# Substitutions in a nanobody against a secreted Synechococcus protein

The target is a putative conserved secreted protein from an unclassified Synechococcus, possibly a single domain of it.

Target sequence: MKLTPLLSALLLSAAPVVADDFLYLKCDTKIKYNMISPYPEEGEKDHVIYYEVDLKNKILTDLAYIDETYEVKIENGVIFQTSEDYDEEKMLTETMTTEISFDPPGRIVSRASAKSVDNSFEYTAELRGVCETSNTGYEAE

Starting nanobody, numbered sequentially rather than by an antibody scheme: DVQLQESGGGLVQAGGSLRLSCAASGSILGFLVVGWWRQAPGKEREFVARIFLNTNPKLADSVKGRFTISIDSAENTLALQMNRLKPEDTAVYYCFATNLREYWGQGTQVTVSS

Predicted structure:
Amino acid sequence: MKLTPLLSALLLSAAPVVADDFLYLKCDTKIKYNMISPYPEEGEKDHVIYYEVDLKNKILTDLAYIDETYEVKIENGVIFQTSEDYDEEKMLTETMTTEISFDPPGRIVSRASAKSVDNSFEYTAELRGVCETSNTGYEAE
Amino acid sequence: DVQLQESGGGLVQAGGSLRLSCAASGSILGFLVVGWWRQAPGKEREFVARIFLNTNPKLADSVKGRFTISIDSAENTLALQMNRLKPEDTAVYYCFATNLREYWGQGTQVTVSS
């Protein structure tokens, strides 16, 4: 009798290939912030970020506390994200850049800034840390 | 996106009190700074109050002694208790939070009539 149909069925039953379109990262970081306006203030905090990377569509999602998605470029095992947004209601310009090494897993550096047009608010932050791959997604709180 | 949702605004007579609440789509304790800003029509945004990492709060001089800011970790909310309200306190009040980025709520109207 034919063993070939059984091998074909086994290949079909072992095909969660769809799950391989995603990469999960846990990044242990330190974030340093600088409030420039209205009150000069700076501080730092240890911060854990959980990322989902949609490798097919090149989308980075921050899963730690907030579902935030970003289109990214992926080159030589490094994720590059850059954004600049203007919030017309708040008259606020925001920028963010992020660089994550993931193949091999390693360094993350991110920089963010926000400034209002009227100069009543200005804020910057820098995040540095190390990421590692995870076999699980974002952990529920 | 982060979702911050304010509630508790309304119309109150001078001398009255209101309590504003801000709910976050993630853990409120996950932010570095949480607080409140306000904006009256035709005016610039004005700082009201903030809490850094659940430490002692900072309040604007114009509201010290009248306003209190707090975090209710069980309800996952940030609150602003406003007492002895004055017509000058009339504004849209915005919840504000930061970590790597900054986030703003949609605002809630507070109107203090004389």

All structures and changes in binding described here are computed predictions, and none has been measured.

## Trial 1: L32I

Q: What happens when Leu32, in the binder's CDR1, becomes isoleucine?

A: The variant ranks level with the starting design, which remains the reference. Both side chains lie against the target's Ile31, Tyr33 and Lys45, so this patch seems to accept either hydrophobic shape. Elsewhere, binder Phe96 loses contact with target Phe121, and binder Glu102 with target Glu94, at no evident cost.

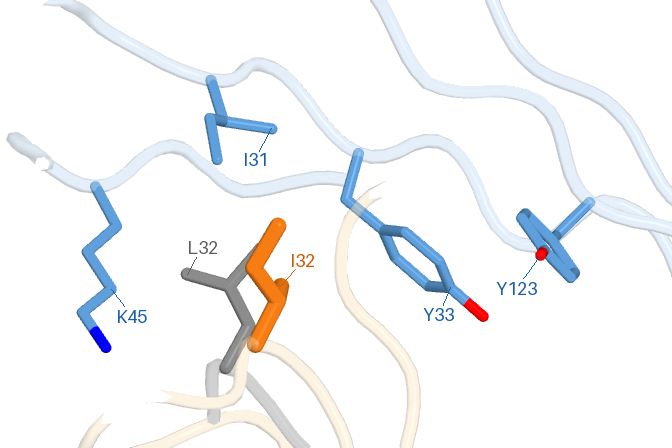
L32I beside target Ile31, Tyr33, Lys45 and Tyr123, with the old side chain in gray, the new one in orange and target residues in blue. Each close-up shows one of several predicted models, with close polar atoms joined by dashes; only those that persist from model to model count as bonds in the text.

## Trial 2: V33S and K58Y

Q: How does the binder fare with serine at 33 in CDR1 and tyrosine at 58 in CDR2?

A: It ranks lower, and the reference stands. Val33 rests on target Tyr33 and Lys58 on target Tyr39, but the variant cannot be placed reliably on the target. Serine offers an aromatic ring less nonpolar surface than valine does, while tyrosine is bulkier and stiffer than lysine. Either could be responsible.

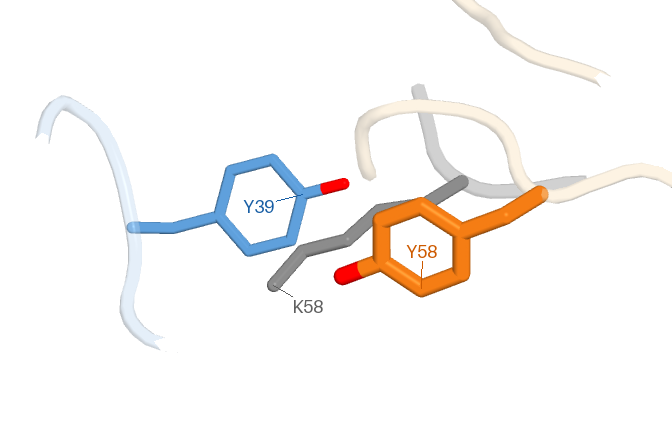
K58Y next to target Tyr39.

## Trial 3: V33P and Y103G

Q: What follows from proline at 33 together with glycine at 103 in CDR3?

A: This pair ranks lower and is dropped. In the reference, Val33 touches target Tyr33, and Tyr103 both lies against and hydrogen-bonds to target Glu68. The variant's binding mode is uncertain. Proline restricts the backbone and glycine removes a whole side chain, so there are two plausible causes that this trial cannot separate.

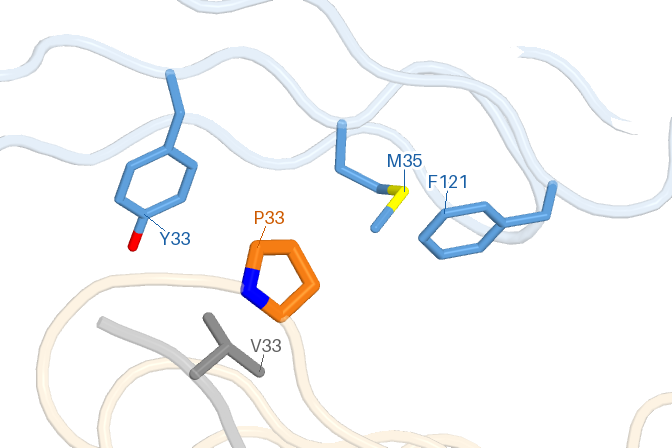
V33P with target Tyr33, Met35 and Phe121.

## Trial 4: V33K and F96M

Q: What if position 33 takes lysine while Phe96, at the base of CDR3, becomes methionine?

A: The result ranks lower, leaving the reference unchanged. No dependable model of the complex emerges. Lysine brings a charge to the spot where valine meets target Tyr33, and methionine replaces a ring that sits against target Met35 and Phe121. Val33 may be important, but each of its replacements comes with a second substitution.

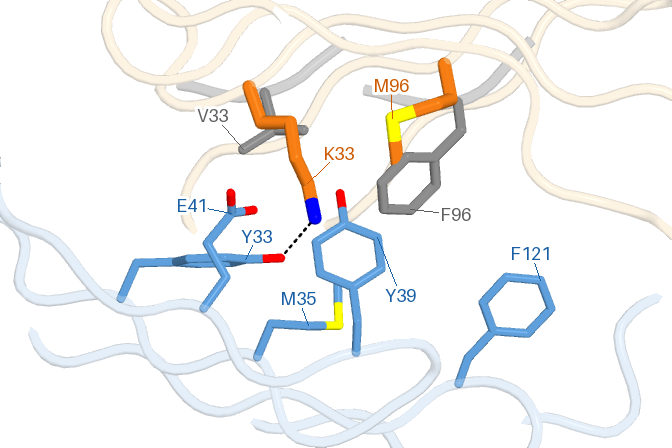
V33K and F96M among target Tyr33, Met35, Tyr39, Glu41 and Phe121.

## Trial 5: P57T

Q: What is the effect of threonine in place of Pro57 in CDR2?

A: P57T ranks higher and becomes the reference. Neither residue keeps a consistent contact with the target, so the contacts do not explain the gain. Removing proline's constraint might let the nearby backbone settle differently, but that is conjecture.

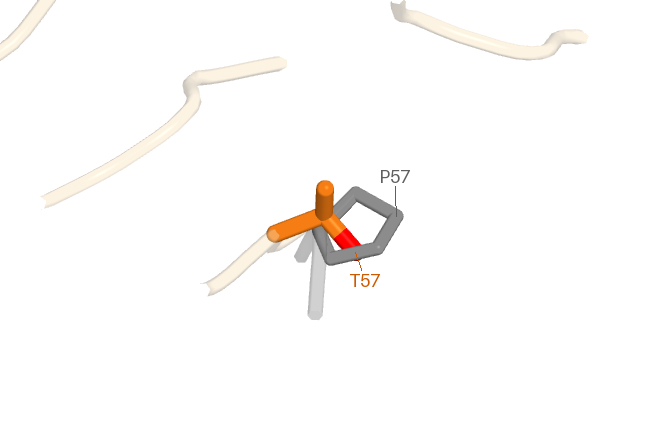
P57T, with no target residue close enough to be drawn.

## Trial 6: L32Q

Q: How does glutamine do at binder position 32?

A: It ranks far lower and is not kept. In the current reference, Leu32 nestles against target Tyr33 and Lys45, whereas the variant has no well-defined placement. Glutamine is similar in size but ends in a polar amide, which probably suits an aromatic ring and the hydrocarbon stem of a lysine poorly.

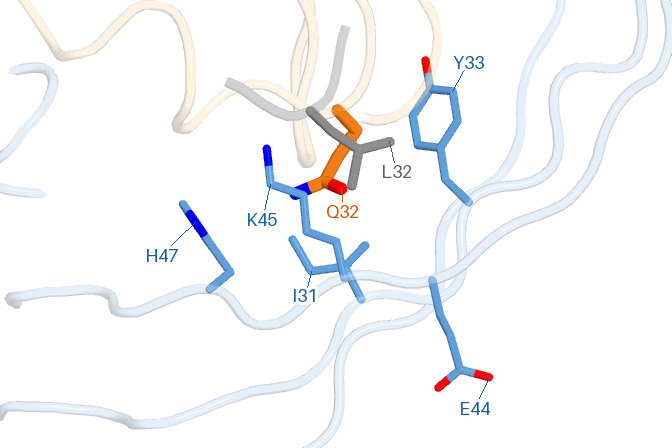
L32Q near target Ile31, Tyr33, Glu44, Lys45 and His47.

## Trial 7: L100Q

Q: What does glutamine do in place of Leu100 in CDR3?

A: The design ranks far lower, so leucine stays. Leu100 sits on the target's strands against Met96, Ser110, Arg111, Ala112 and Ala125, and its backbone hydrogen-bonds to target Tyr123. With glutamine, the prediction finds no convincing way to dock the binder. Burying an amide on this largely nonpolar surface would likely cost hydrogen bonds to water without replacing them.

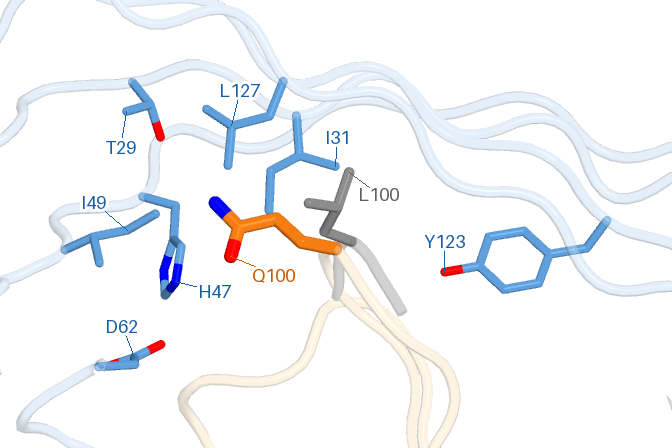
L100Q, with the variant laid onto the earlier design's pose, near target Ile31, His47, Ile49, Tyr123 and Leu127.

## Trial 8: G26A and L32A

Q: What comes of placing alanine at both 26 and 32 in CDR1?

A: The double substitution ranks lower and is set aside. Gly26 only grazes target Ala64 and Tyr65, while Ala26 makes firmer contact with Tyr65. Ala32 still reaches target Tyr33 but no longer Lys45.

The effects spread further. Binder Phe31 loses a backbone hydrogen bond to target Lys45, and binder Val33 leaves target Tyr33. Binder Asp1 gives up its backbone bond with target Asp67 and nears the like-charged Glu68. New contacts from binder Phe52 and Leu53 to target Glu42 and Gly43 apparently do not compensate. A side chain too small at 32 is a reasonable explanation, though G26A may contribute.

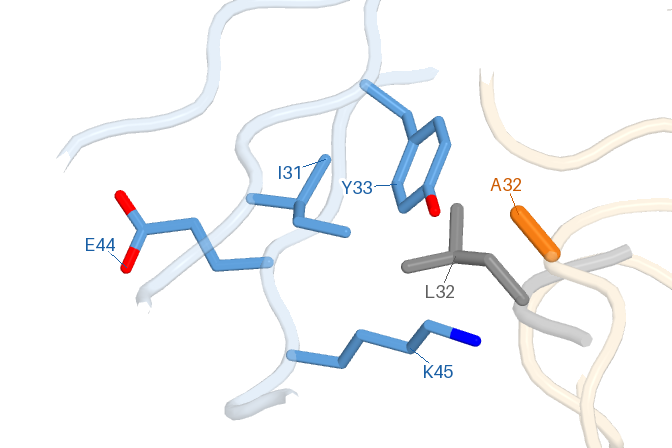
L32A with target Ile31, Tyr33, Glu44 and Lys45.

## Trial 9: L100Y

Q: How does the binder respond to tyrosine at position 100?

A: L100Y ranks far lower, and the reference holds. The modelled complex becomes too uncertain to read contacts from. The space leucine fills between target Met96, Ser110, Ala112 and Ala125 may be unable to take a long, rigid ring with a hydroxyl at its tip.

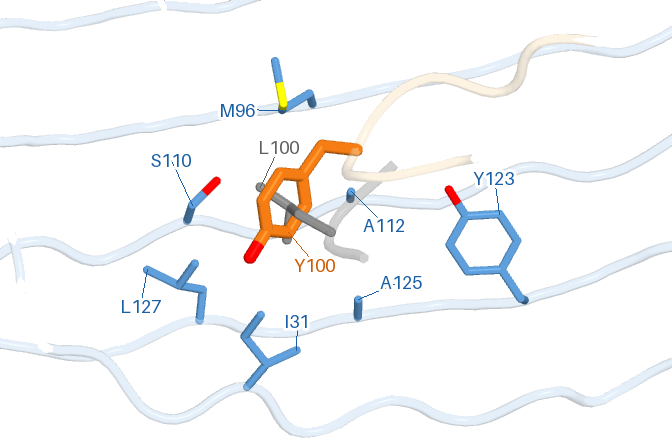
L100Y among target Ile31, Met96, Ser110, Ala112, Tyr123, Ala125 and Leu127.

## Trial 10: L100R and E102K

Q: What happens with arginine at 100 and lysine at 102, both in CDR3?

A: Together they rank far lower and are discarded. Glu102 lies against target Leu92, Ala114, Phe121 and Tyr123, and close to the like-charged Glu94, so lysine might look attractive there. Arginine, however, brings a charge to leucine's nonpolar site, and the variant has no reliable binding mode. The other results at 100 cast suspicion on L100R, but the effect of E102K remains unknown.

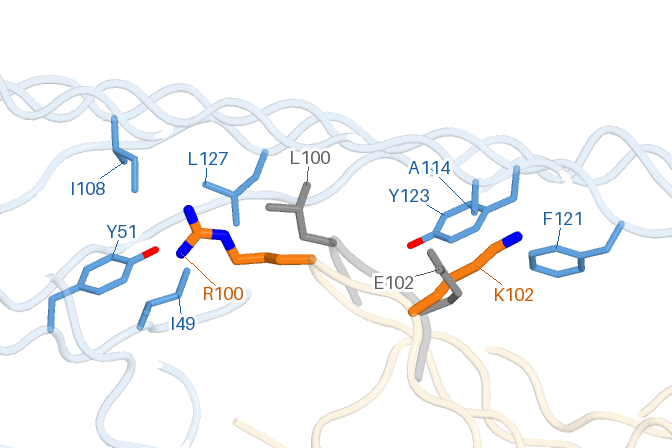
L100R and E102K, with the variant laid onto the earlier design's pose, near target Ile49, Tyr51, Ile108, Ala114, Phe121, Tyr123 and Leu127.

## Trial 11: E102S

Q: What does serine do in place of the binder's Glu102?

A: The ranking hardly moves, and the reference keeps glutamate. Serine removes the like-charge pairing with target Glu94 and hydrogen-bonds to that residue through both side chain and backbone. It also gives up glutamate's packing against target Leu92, Ala114, Phe121 and Tyr123. The better electrostatics and the smaller contact surface may roughly cancel.

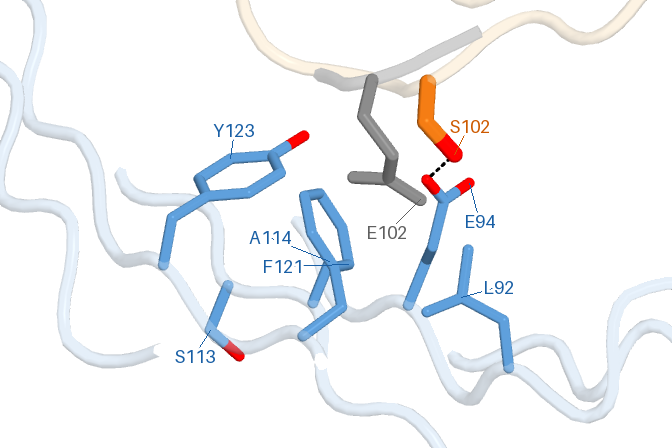
E102S with target Leu92, Glu94, Ser113, Ala114, Phe121 and Tyr123.

## Trial 12: N99A and L100V

Q: How do alanine at 99 and valine at 100 fare in CDR3?

A: They rank far lower, and neither is carried forward. In the reference, both positions hydrogen-bond to target Tyr123 through their backbones, which alanine and valine could do in principle. Yet the variant's position on the target is unresolved. Valine may be too short to fill leucine's site, or Asn99 may help shape the loop.

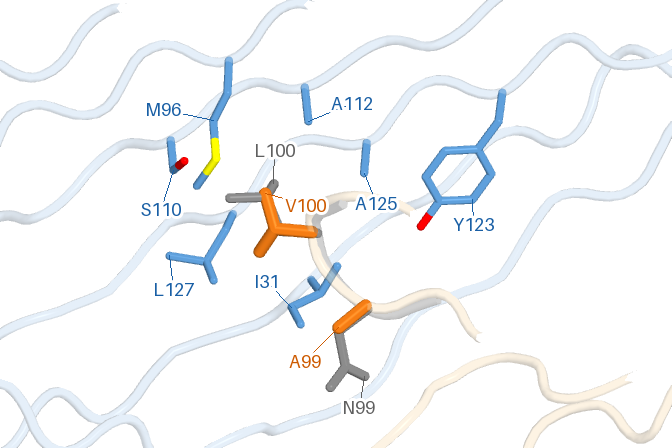
L100V and N99A near target Ile31, Met96, Ser110, Ala112, Tyr123, Ala125 and Leu127.

## Trial 13: T98I

Q: What results when Thr98 in CDR3 becomes isoleucine?

A: This variant ranks far higher and takes over as the reference, with Thr57 retained. Threonine touches only target Tyr123, whereas isoleucine also reaches Tyr33 and Phe121. It keeps threonine's branched shape but trades the hydroxyl for more hydrocarbon, which probably fills this aromatic cluster better.

Binder Leu32 also gains contact with target Glu44, and binder Leu100 with target Leu127. The improvement comes despite the loss of a salt bridge between binder Arg101 and target Glu94.

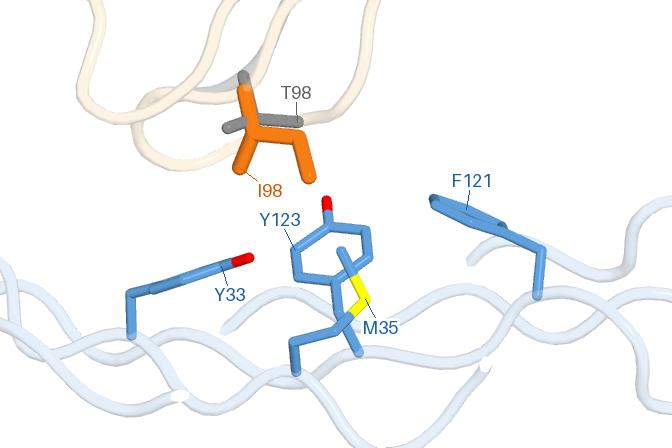
T98I among target Tyr33, Met35, Phe121 and Tyr123.

## Trial 14: R101F

Q: What is the outcome of exchanging Arg101 in CDR3 for phenylalanine?

A: R101F ranks far lower, so arginine remains. Arg101 forms a salt bridge with target Glu68, hydrogen-bonds to Tyr70 and leans on Met96. Phenylalanine does none of this and merely rests against target Glu94. A new backbone hydrogen bond between binder Arg45 and target Asp118 does not make up the difference. This acidic part of the target appears to need a positive, hydrogen-bonding partner.

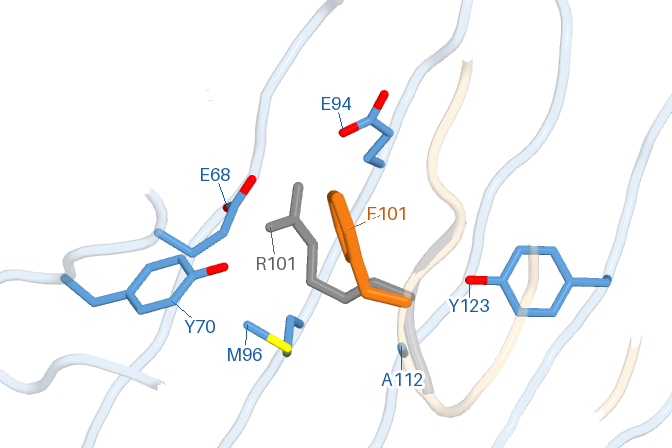
R101F with target Glu68, Tyr70, Glu94, Met96, Ala112 and Tyr123.

## Trial 15: L53N

Q: How does asparagine compare with Leu53 in CDR2?

A: The two rank about equally, and the reference is unchanged. Leucine lies along target Lys45, while asparagine just brushes Glu44 and Lys45. Binder Gly30 also loses its backbone hydrogen bond to target Lys45, and binder Leu32 its contacts with target Ile31 and Glu44. These interactions seem to count for little in this design.

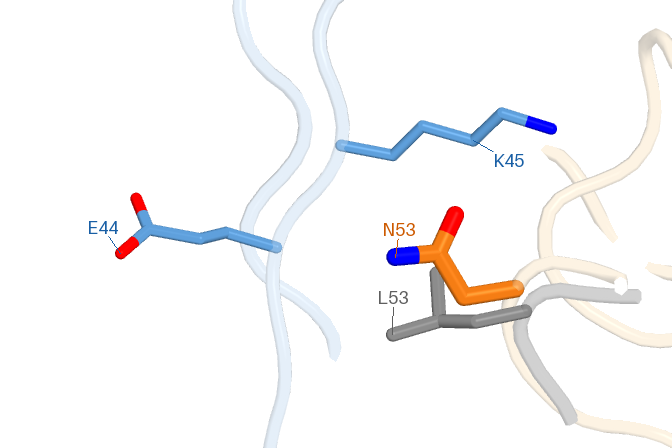
L53N beside target Glu44 and Lys45.

## Trial 16: K58Q

Q: What happens when Lys58 in CDR2 becomes glutamine?

A: It ranks neither higher nor lower to any real degree, and lysine stays. Both side chains lie against Tyr39 in a target loop, which suggests that this contact does not depend on a positive charge. The backbone bond from binder Gly30 to target Lys45 again disappears without a clear penalty.

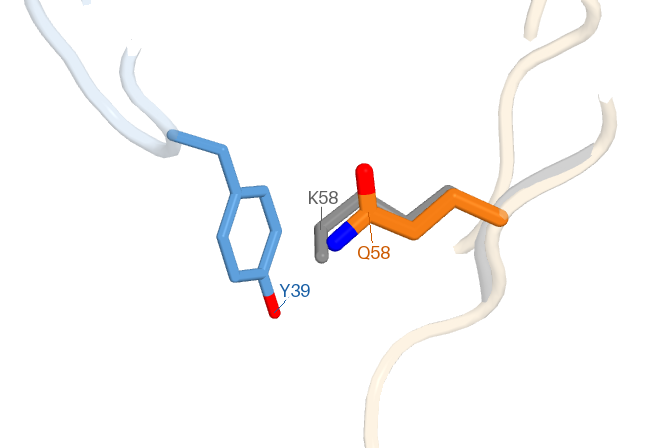
K58Q next to target Tyr39.

## Trial 17: L29Y

Q: What does tyrosine bring in place of Leu29 in CDR1?

A: The variant ranks alongside the reference and is not adopted. Either residue hydrogen-bonds to target Lys45 through its backbone. Since neither side chain packs against the target, a larger ring presumably has little to add.

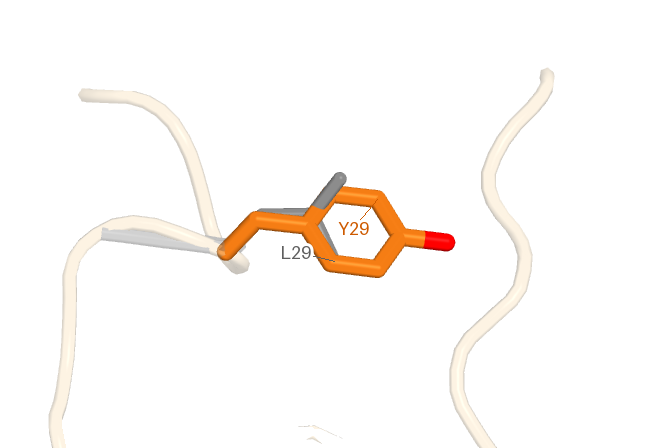
L29Y, with no target residue near enough to be drawn.

## Trial 18: L32I and F52L

Q: How does the binder do with isoleucine at 32 in CDR1 and leucine at 52 in CDR2?

A: The combination ranks higher and becomes the reference. Ile32 keeps the contacts with target Ile31, Tyr33 and Lys45 but drops Glu44. Leu52 keeps target Tyr33 and Glu41 but drops Gly43, and binder Arg50 loses a hydrogen bond to target Tyr39.

A tally of contacts does not explain the gain, though the two side chains may fit better around target Tyr33. L32I alone makes little difference in trial 1, but that is on a different background, so neither substitution can take sole credit.

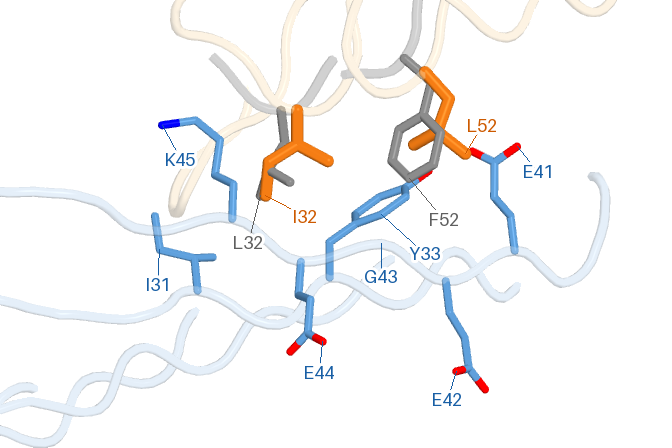
L32I and F52L with target Ile31, Tyr33, Glu41, Glu42, Gly43, Glu44 and Lys45.

## The final design

The best design carries L32I, F52L, P57T and T98I. It ranks far higher than the starting nanobody, and its interface is predicted with confidence.

Final sequence: DVQLQESGGGLVQAGGSLRLSCAASGSILGFIVVGWWRQAPGKEREFVARILLNTNTKLADSVKGRFTISIDSAENTLALQMNRLKPEDTAVYYCFAINLREYWGQGTQVTVSS

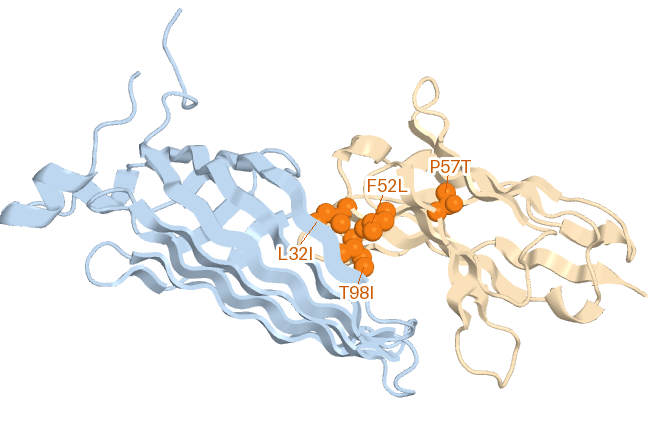
The whole final complex, with the target in pale blue, the binder in pale orange and the side chains that differ from the start as orange spheres.

## What this target wants from a binder

The predictions favor a CDR3 that matches each patch on the target's strands. Binder position 98 does best with the branched, hydrophobic isoleucine, set among target Tyr33, Phe121 and Tyr123. Position 100 favors leucine against target Ser110, Ala112, Ala125 and Leu127. Position 101 favors arginine, paired with target Glu68.

Around target Tyr33, the preferred binder side chains are medium-sized and nonpolar: leucine or isoleucine at 32, valine at 33, and leucine at 52 alongside Ile32. Threonine at 57 helps for reasons the contacts do not reveal. Positions 29, 53, 58 and 102 each tolerate a different side chain. The modelled interface also includes binder Trp37, Phe47 and Trp104 on the target's Pro38, Tyr39 and Phe121, and a salt bridge from binder Arg50 to target Glu41, all untested by substitution.

The predictions argue most clearly against glutamine at 32, glutamine or tyrosine at 100, and phenylalanine at 101. Shrinking 32 or 100, placing a charge at 100 and replacing Val33 also look risky, although that evidence comes only from paired substitutions.